# Substitutions in a minibinder against a PEGA domain-containing protein

The surface covered by the binder combined exposed aromatic side chains with acidic ones, spread over the strands and loops of a PEGA domain-containing protein from Hydrogenovibrio sp. SC-1. The binder was a 74-residue miniprotein with three helices. All structures and binding effects described here were predicted by computation, and none was measured.

Target sequence: MKLNYFLVFFVALNILGCGGKNDTEPGGLDCTTSVYPGIAVYVFDQETDSPISCGATVVIGNGSFTETVTEVNLYDGFEGNCINFGALEGMVGKGSYTVIVSKVGYQDYVATDVEVVEGYCGVITTDVEVYLSK

Starting binder sequence: NELFEELKKDKRAARRVFRFMIRAARDDPELHRKAYRLGDRFIEAKDAGEAEEKAEEFSEGLDYLEEEIEKLLQ

Computed backbone of the complex, before any changes:
């Protein structure tokens, strides 16, 4: 009961990487056509634990580089676009970043040394869970 | 479903598990949409105190997602 079957599966997947070995080889590995963000930010109210990603602003920086994200990534047809799994996604590559999250009515949040690495099939998304205080 | 019982205990842990499933299904648009929808419904039901009332729906959905994601990642 304590050892969740899905958690074991999750750990195994991290070891295997994206489809097994090196990047694409003829007749072997087929890396997905999907483009993954380097950083995905999920924003919640610290006190209520409610999702508040809509209207939030995420600034991702690395030295002179800056990317600002203001739209939450949601699929077509979903109601309530600011739900638990909507993310502000930065299309950044390998590197170490500072992530600043702001929203009207909340104190800014700063995460430093957010590492983005690459695997066999490209960037591996780094999730950042942010809990904002008023 | 054993995963369902674990997810009911801790909302933040449930978010992490659903986030994993949603990302794992990203290359299959239909499965990705189903994972996202089930996760959203689960968290909303938990917030409303309705997770037990909808246990059959969530157990069936989780069984389906676990099976299909495992195939996708093979």
């Amino acid at each position: 009961m304590k050892l969740n079957y899905f958690l074991v599966f999750f750990v195994a997947l991290n070891i295997l990487g994206c489809g097994g070995k090196n990047d694409t080889e003829p007749g072997g590995l087929d890396c997905t056509t999907s483009v993954y963000p380097g950083i995905a930010v999920y924003v919640f109210d610290q006190e209520t634990d409610s999702p508040i990603s809509c209207g939030a602003t995420v600034v991702i920086g690395n030295g002179s580089f800056t990317e600002t994200v203001t739209e939450v990534n949601l699929y077509d047809g979903f109601e309530g676009n600011c739900i638990n799994f909507g993310a502000l996604e930065g299309m950044v590559g390998k590197g170490s970043y500072t992530v600043i999250v702001s929203k009207v009515g909340y104190q800014d949040y700063v995460a430093t040394d957010v590492e983005v690495v690459e695997g066999y099939c490209g960037v591996i998304t780094t999730d950042v869970e942010v809990y904002l205080s008023k | 479903n054993e995963l369902f019982e674990e997810l009911k205990k801790d909302k933040r842990a449930a978010r992490r598990v659903f986030r994993f499933m949603i990302r794992a299904a990203r290359d299959d648009p239909e499965l990705h949409r189903k994972a996202y929808r089930l996760g959203d419904r689960f968290i909303e039901a938990k917030d409303a105190g309705e997770a037990e009332e909808k246990a059959e729906e969530f157990s069936e959905g989780l069984d389906y997602l676990e099976e299909e994601i495992e195939k996708l990642l093979q």

At the start, the binder's first helix presented arginines to target Asp49, Asp127 and Glu129. Its second helix lay along target Tyr75, Phe78, Ile83 and Phe85. Each variant was built on the parent, the best design up to that point, and compared with it. All substitutions were in the binder.

## 1. Ala13Gln/Asp27Pro/Glu66Gln

With Ala13Gln/Asp27Pro/Glu66Gln, computed binding went up. In the loop after helix 1, Asp27 had hydrogen-bonded to target Thr32 and Ser34; proline gave up those bonds but still rested against Thr32. Gln13 grazed target Leu3, Gln66 met target Phe6, and binder Arg23 gained contact with target Tyr36. A stiffer loop or the removal of two negative charges near an acidic target may have helped, but the contributions could not be separated. This variant became the parent.

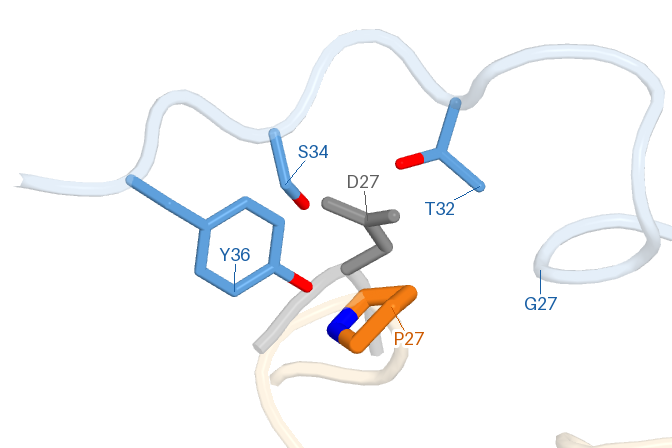
Asp27Pro near target Thr32, Ser34 and Tyr36, with the old side chain in gray, the new one in orange and target residues in blue. These views use one predicted model apiece and draw its polar contacts as dashes; a bond that most other predictions lack is treated as absent in the text.

## 2. Glu2Trp/Arg23Tyr

Glu2Trp/Arg23Tyr came out far behind in the prediction, and the binder could not be placed reliably. In the parent, Glu2 touched target Met1, while Arg23 in helix 1 lay against target Tyr36 and Thr125, hydrogen-bonded to Tyr42 and formed a salt bridge with Asp127. Tyrosine cannot supply that positive charge, a plausible cause, although Trp2 may have contributed.

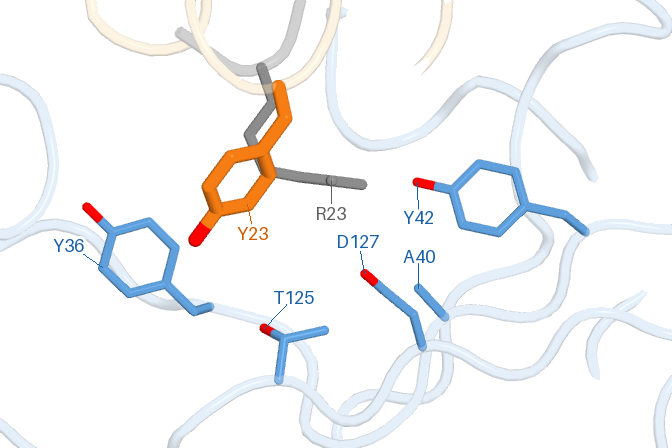
Arg23Tyr beside target Tyr36, Tyr42, Thr125 and Asp127.

## 3. Arg19Ile/Tyr36Asp/Ile69Trp

Arg19Ile/Tyr36Asp/Ile69Trp was a much poorer predicted binder, with no trustworthy model of the complex. Arg19 had reached target Tyr42 and Asp127 and paired with Glu129. Binder Tyr36, in helix 2, had nestled among target Tyr75, Phe78, Ile83 and Phe85, whereas Ile69 had no lasting contact. Removing a salt bridge and putting a carboxylate into a hydrophobic patch could each have been costly.

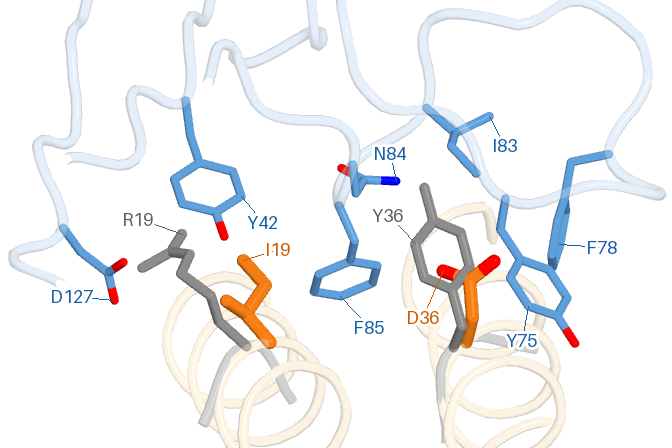
Arg19Ile/Tyr36Asp overlaid on the parent's pose, with target Tyr42, Tyr75, Phe78, Ile83, Phe85 and Asp127.

## 4. Phe20Arg

Phe20Arg was computed to be favorable. The phenylalanine in helix 1 had leaned on target Phe10. Arginine instead lay along target Leu13 and Asn14 and hydrogen-bonded to Asn14, while binder Gln66 and Leu73 lost their contacts with target Phe6 and Leu13. A long side chain with a hydrogen-bonding, positive tip apparently suited this spot better than an aromatic ring. The substitution was carried forward.

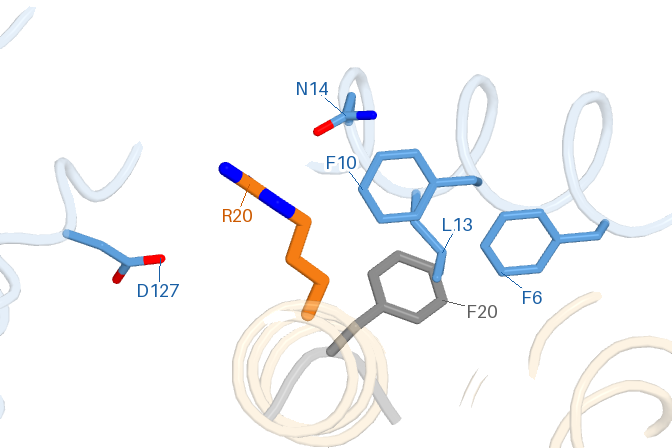
Phe20Arg with target Phe10, Leu13 and Asn14.

## 5. Lys11Ile/Arg23Met/Arg37Gln

Computed binding went down sharply with Lys11Ile/Arg23Met/Arg37Gln. Ile11 could not keep the lysine's salt bridge to target Asp49, and Gln37 only brushed target Phe78. Met23 retained nonpolar contact with target Tyr36 and added Pro37, but lost the bonds to Tyr42 and Asp127. The binder moved, and its Arg26 and Pro27 came away from the target. Hydrophobic contact seemed a poor replacement for the two salt bridges.

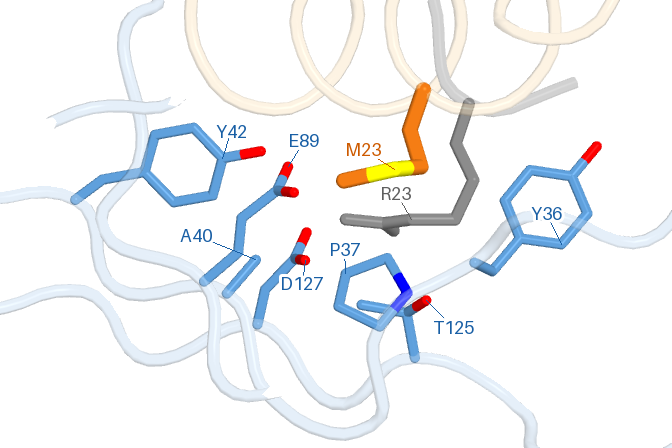
Arg23Met among target Tyr36, Pro37, Tyr42 and Asp127.

## 6. Lys11His/Ile43Phe/Leu73Met

Lys11His/Ile43Phe/Leu73Met came out behind in the prediction. Histidine, shorter than lysine and mostly neutral, lost the salt bridge to target Asp49. Phe43 touched target Asn84 and Phe85 as isoleucine had, and Met73 traded target Leu16 for glancing contacts nearby. As the binder repositioned, its Arg15 and Tyr36 lost hydrogen bonds to the target backbone. New nonpolar contacts along helix 1 apparently did not compensate.

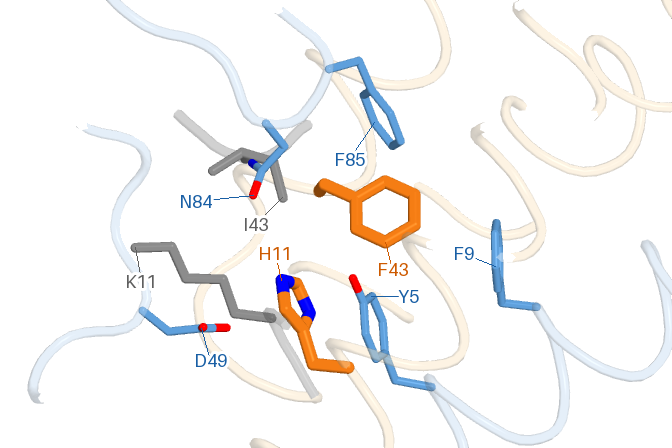
Ile43Phe and Lys11His with target Asp49, Asn84 and Phe85.

## 7. Arg20Lys/Arg33Lys

Arg20Lys/Arg33Lys left computed binding about the same. Lys20 kept the hydrogen bond to target Asn14, though not the arginine's packing against Leu13. In helix 2, Lys33 rested on target Tyr75, where arginine had only skimmed Asp76. Both substitutions preserved charge and much of the reach, which probably explained the tolerance. The parent was retained.

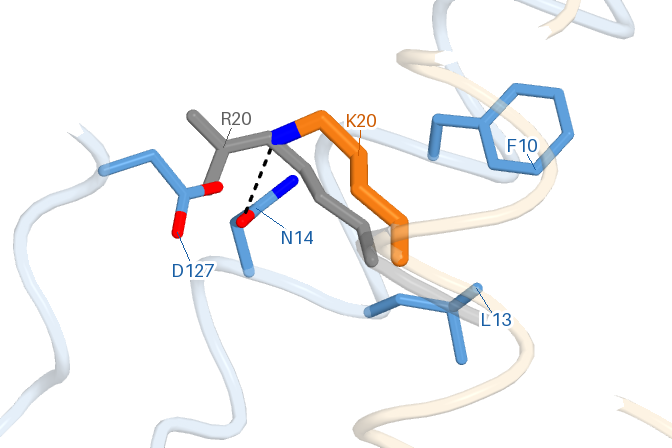
Arg20Lys near target Leu13 and Asn14.

## 8. Arg12Glu/Phe18Gln

Arg12Glu/Phe18Gln was computed to be strongly unfavorable, and its placement on the target was uncertain. Arg12 had formed a salt bridge with target Asp49 and lain against Tyr131, while Phe18 had contacted target Phe85. Glutamate would be expected to repel Asp49, and glutamine offers Phe85 less hydrophobic surface. Either helix 1 change could have been responsible.

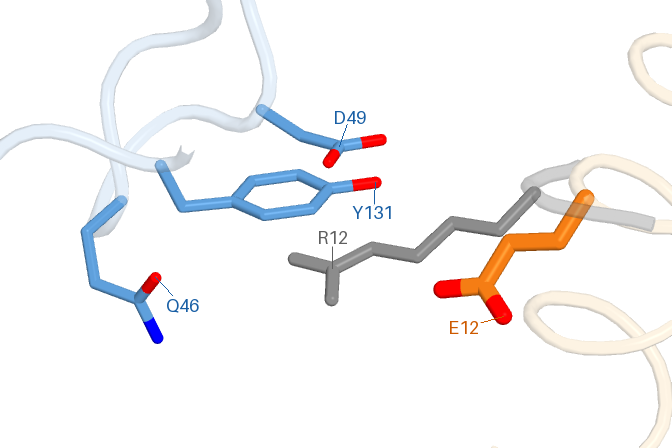
Arg12Glu superimposed on the parent's pose, with target Gln46, Asp49 and Tyr131.

## 9. Arg37Gln

Arg37Gln alone made little difference to predicted binding. The arginine in helix 2 had lain against target Phe78, and glutamine made no persistent contact. That interaction therefore appeared dispensable, suggesting that the large loss in variant 5 arose mainly at positions 11 and 23. Gln37 was not adopted.

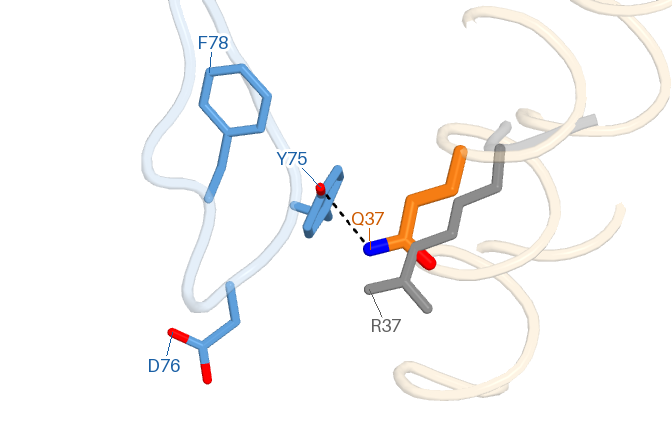
Arg37Gln beside target Tyr75, Asp76 and Phe78.

## 10. Pro27Val

Pro27Val came out level with the parent in the prediction. Valine touched target Thr32 as proline had, although binder Arg26 lost a hydrogen bond to the backbone of target Val35. The proline ring did not seem essential in this loop, since another small nonpolar residue served. Pro27 stayed.

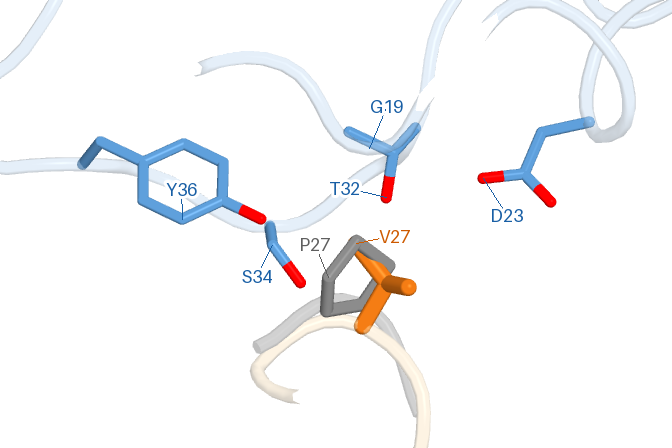
Pro27Val near target Thr32, Ser34 and Tyr36.

## 11. Arg15Leu

Arg15Leu produced a far poorer predicted binder. Leucine preserved the contacts with target Phe44 and Phe85, but lost the salt bridge to Asp49 and the hydrogen bonds to the Asp49 backbone and Asn84. The binder settled differently: its Lys11 exchanged a salt bridge for hydrogen bonds, and its Arg23 left target Tyr36 and Tyr42. This single substitution implied that the guanidinium group of Arg15 helped hold all of helix 1 in position.

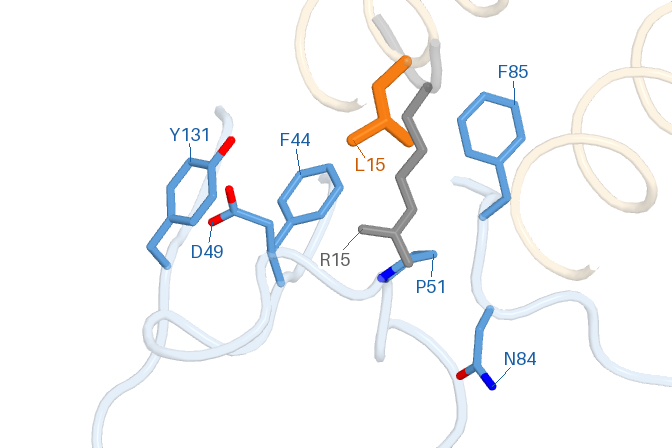
Arg15Leu among target Phe44, Asp49, Asn84 and Phe85.

## 12. Met21Lys/Asp40Ser

Computed binding was essentially unchanged by Met21Lys/Asp40Ser. Lys21 gave up the methionine's contact with target Phe9, and Ser40 exchanged target Ile83 for light touches on Asn84 and Phe85. With some movement of the binder, its Arg33 reached target Phe78 and its Tyr36 left Ile83. The lost contacts seemed minor or replaceable, and neither substitution was kept.

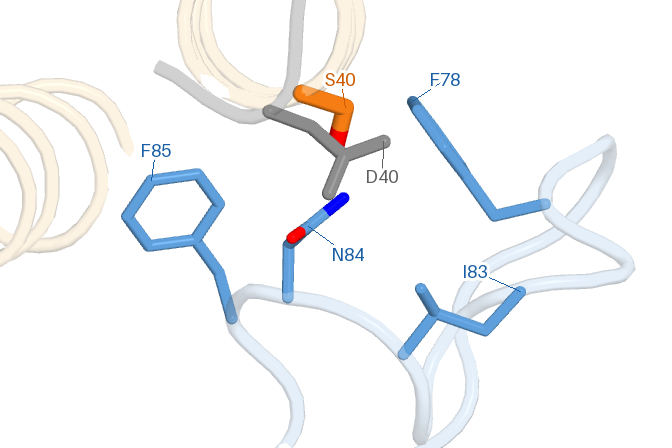
Asp40Ser with target Ile83, Asn84 and Phe85.

## 13. Glu2Phe

Glu2Phe was computed to be roughly neutral. Near the start of helix 1, glutamate had just reached target Tyr5, whereas phenylalanine lay against target Leu3 and Phe6. The added contact brought no clear benefit, so the parent stood. Tolerance of an aromatic residue here pointed toward Arg23Tyr as the main problem in variant 2.

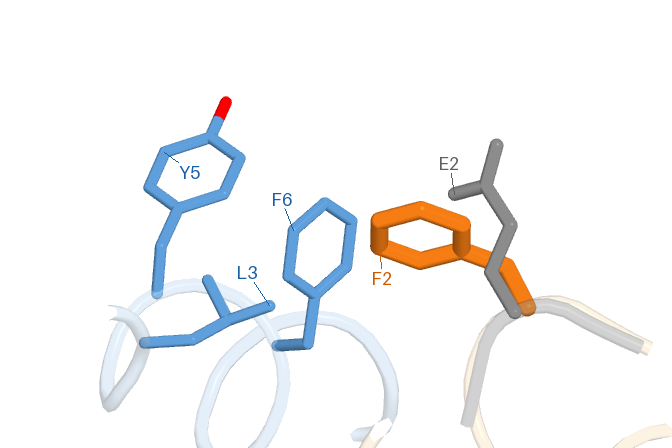
Glu2Phe near target Leu3, Tyr5 and Phe6.

## 14. Asp10Gln/Tyr36Val

Asp10Gln/Tyr36Val came out ahead in the prediction. Neither residue at position 10 held a contact. Binder Val36 stayed against target Tyr75 and Phe78, but lost the tyrosine's contacts with Ile83 and Phe85 and its backbone hydrogen bonds to Asn73 and Gly86. The binder adjusted, bringing its Lys8 and Lys11 against target Asp49, with Lys8 also bonding to the Gln46 backbone. The smaller side chain may have allowed better seating, or losing a negative charge may have helped. Both substitutions entered the parent.

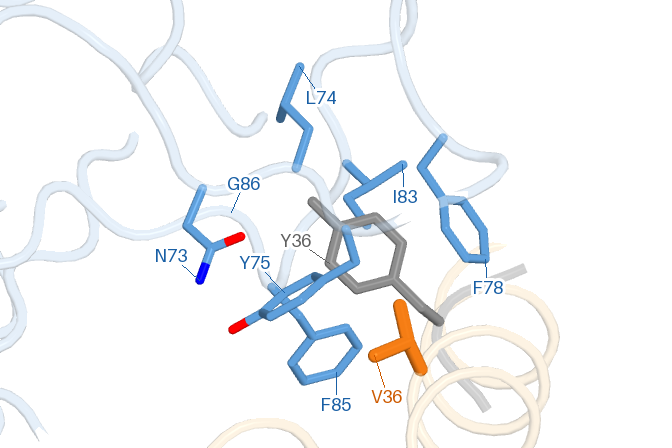
Tyr36Val among target Tyr75, Phe78, Ile83 and Phe85.

## 15. Arg23Glu/His32Ile/Arg33Val

With Arg23Glu/His32Ile/Arg33Val, computed binding fell a long way. Glu23 placed a negative charge close to target Asp127, formerly its salt-bridge partner. Ile32 maintained contact with target Tyr75, but Val33 lost a salt bridge to target Asp76, and binder Arg26 lost another to Glu89. Repulsion together with the missing ion pairs was the likely explanation.

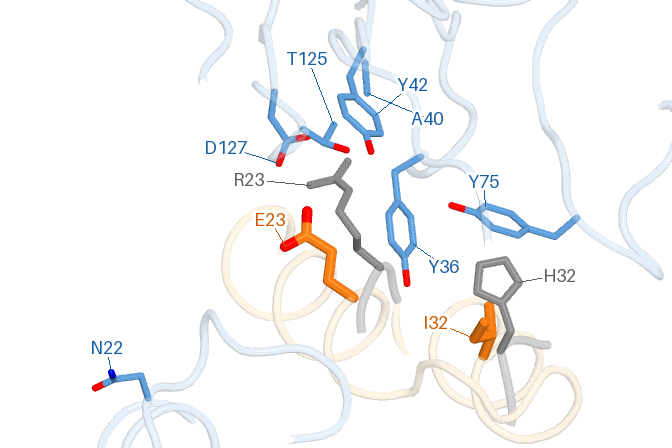
Arg23Glu and His32Ile with target Tyr36, Tyr42, Tyr75 and Asp127.

## 16. Ile43Gly/Lys46Arg

Ile43Gly/Lys46Arg was a markedly poorer predicted binder. Ile43 had covered target Asn84 and Phe85, while glycine scarcely reached Asn84. Position 46 stayed clear of the target with either residue. The binder slid, and its Lys8 and Lys11 lost interactions with target Gln46 and Asp49. Glycine was the likelier cause, since it removes hydrophobic surface and tends to destabilize helices.

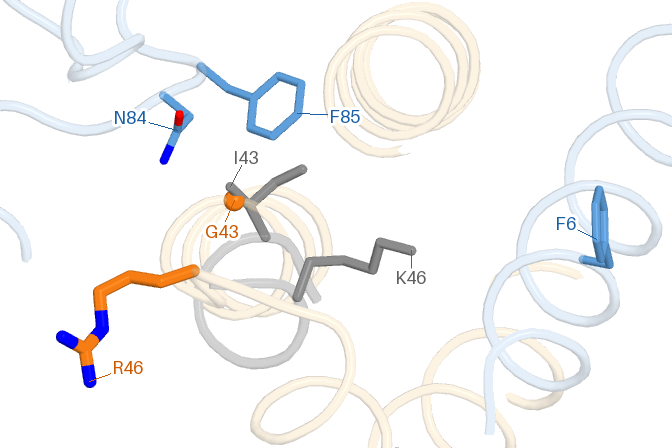
Ile43Gly and Lys46Arg with target Asn84 and Phe85.

## 17. Arg19Tyr/Ala55Ile

The prediction put Arg19Tyr/Ala55Ile far behind the parent. Tyr19 kept contact with target Tyr42, Phe85 and Glu129, but offered a hydrogen bond in place of salt bridges to Asp127 and Glu129. Ile55 in helix 3 newly touched target Leu7. In the altered arrangement, binder Arg15 paired with target Glu129 and Lys11 lost Asp49. As in variant 3, the result suggested a need for positive charge at position 19, though neither variant isolated it.

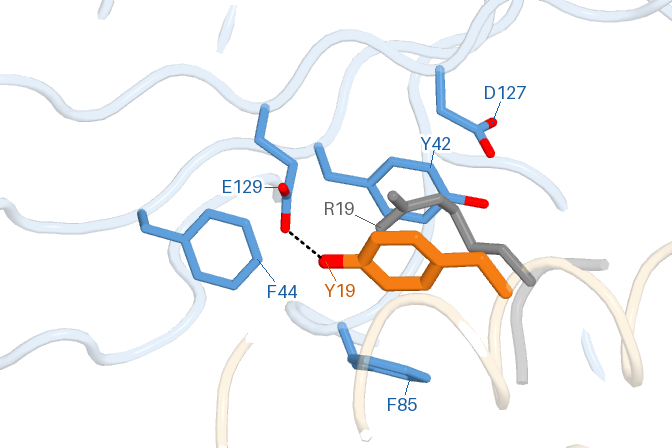
Arg19Tyr beside target Tyr42, Phe85, Asp127 and Glu129.

## 18. Lys11Leu/Lys46Arg

Lys11Leu/Lys46Arg was computed to be highly unfavorable. Leu11 lost the salt bridge to target Asp49 and only grazed Leu7, while Arg46 again made no lasting contact. The binder moved, and its Lys8 also separated from target Gln46 and Asp49. The missing charge at position 11 fitted variants 5 and 6, but Lys46Arg, shared with variant 16, could not be ruled out.

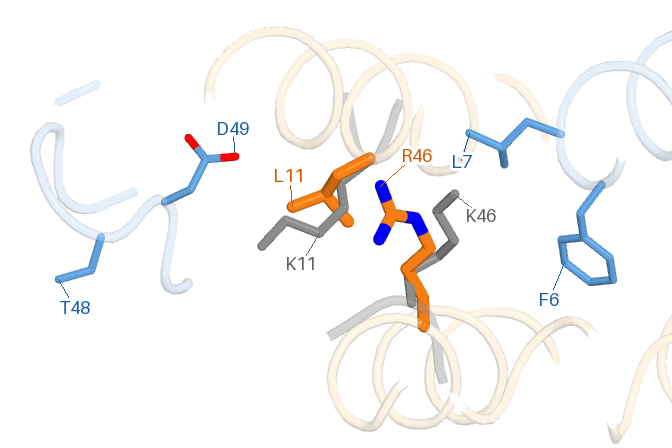
Lys11Leu and Lys46Arg with target Leu7, Thr48 and Asp49.

## 19. Val17Ala/Met21Leu

Val17Ala/Met21Leu had no appreciable effect on computed binding. Position 17 lacked a stable contact before and after, and Leu21 lost only a faint touch on target Cys18. These helix 1 positions appeared peripheral to the interface, and the parent was kept.

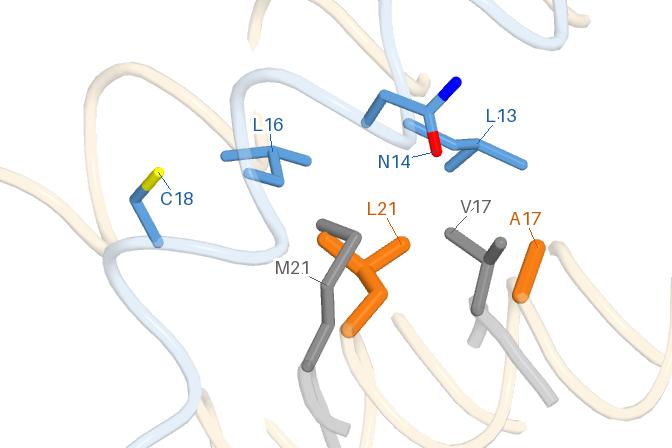
Val17Ala and Met21Leu near target Leu13, Leu16 and Cys18.

## What the predictions favor against this target

The best design was variant 14, which carried Asp10Gln/Ala13Gln/Phe20Arg/Asp27Pro/Tyr36Val/Glu66Gln. It was a far better predicted binder than the starting design, with a confidently modelled interface.

Final binder sequence: NELFEELKKQKRQARRVFRRMIRAARPDPELHRKAVRLGDRFIEAKDAGEAEEKAEEFSEGLDYLQEEIEKLLQ

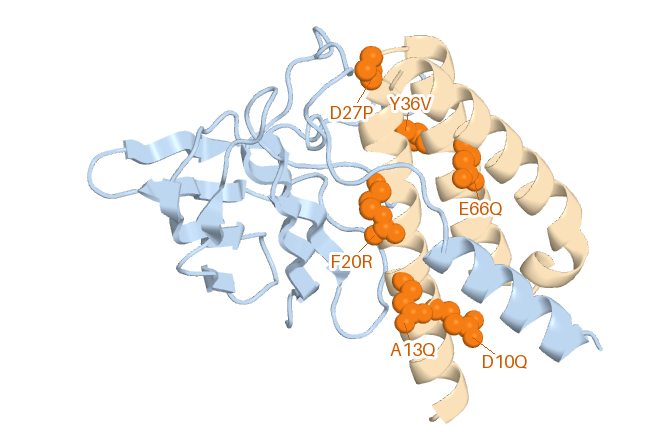
The final complex, with the target in pale blue, the binder in pale orange and side chains that differ from the start as orange spheres.

The predictions favored long, positively charged side chains along helix 1. Binder Lys11, Arg12 and Arg15 converged on target Asp49, while Arg16, Arg19 and Arg23 engaged target Glu129 and Asp127. The evidence was most direct for Arg15, the only one of these replaced alone. Binder Arg26 and Arg33 added salt bridges to target Glu89 and Asp76, and position 20 accepted arginine or lysine.

Nonpolar contacts completed the modelled interface, with binder Phe18, Ile22 and Ile43 against target Phe85, and Val36 against target Tyr75 and Phe78. A small hydrophobic residue sufficed at binder position 36, and positions 2, 17, 21, 27, 37 and 40 tolerated change. The predictions argued against neutral or acidic replacements for the basic residues at binder positions 11, 12, 15, 19 and 23, even where packing was preserved, and, more tentatively, against aspartate at 36 or glycine at 43.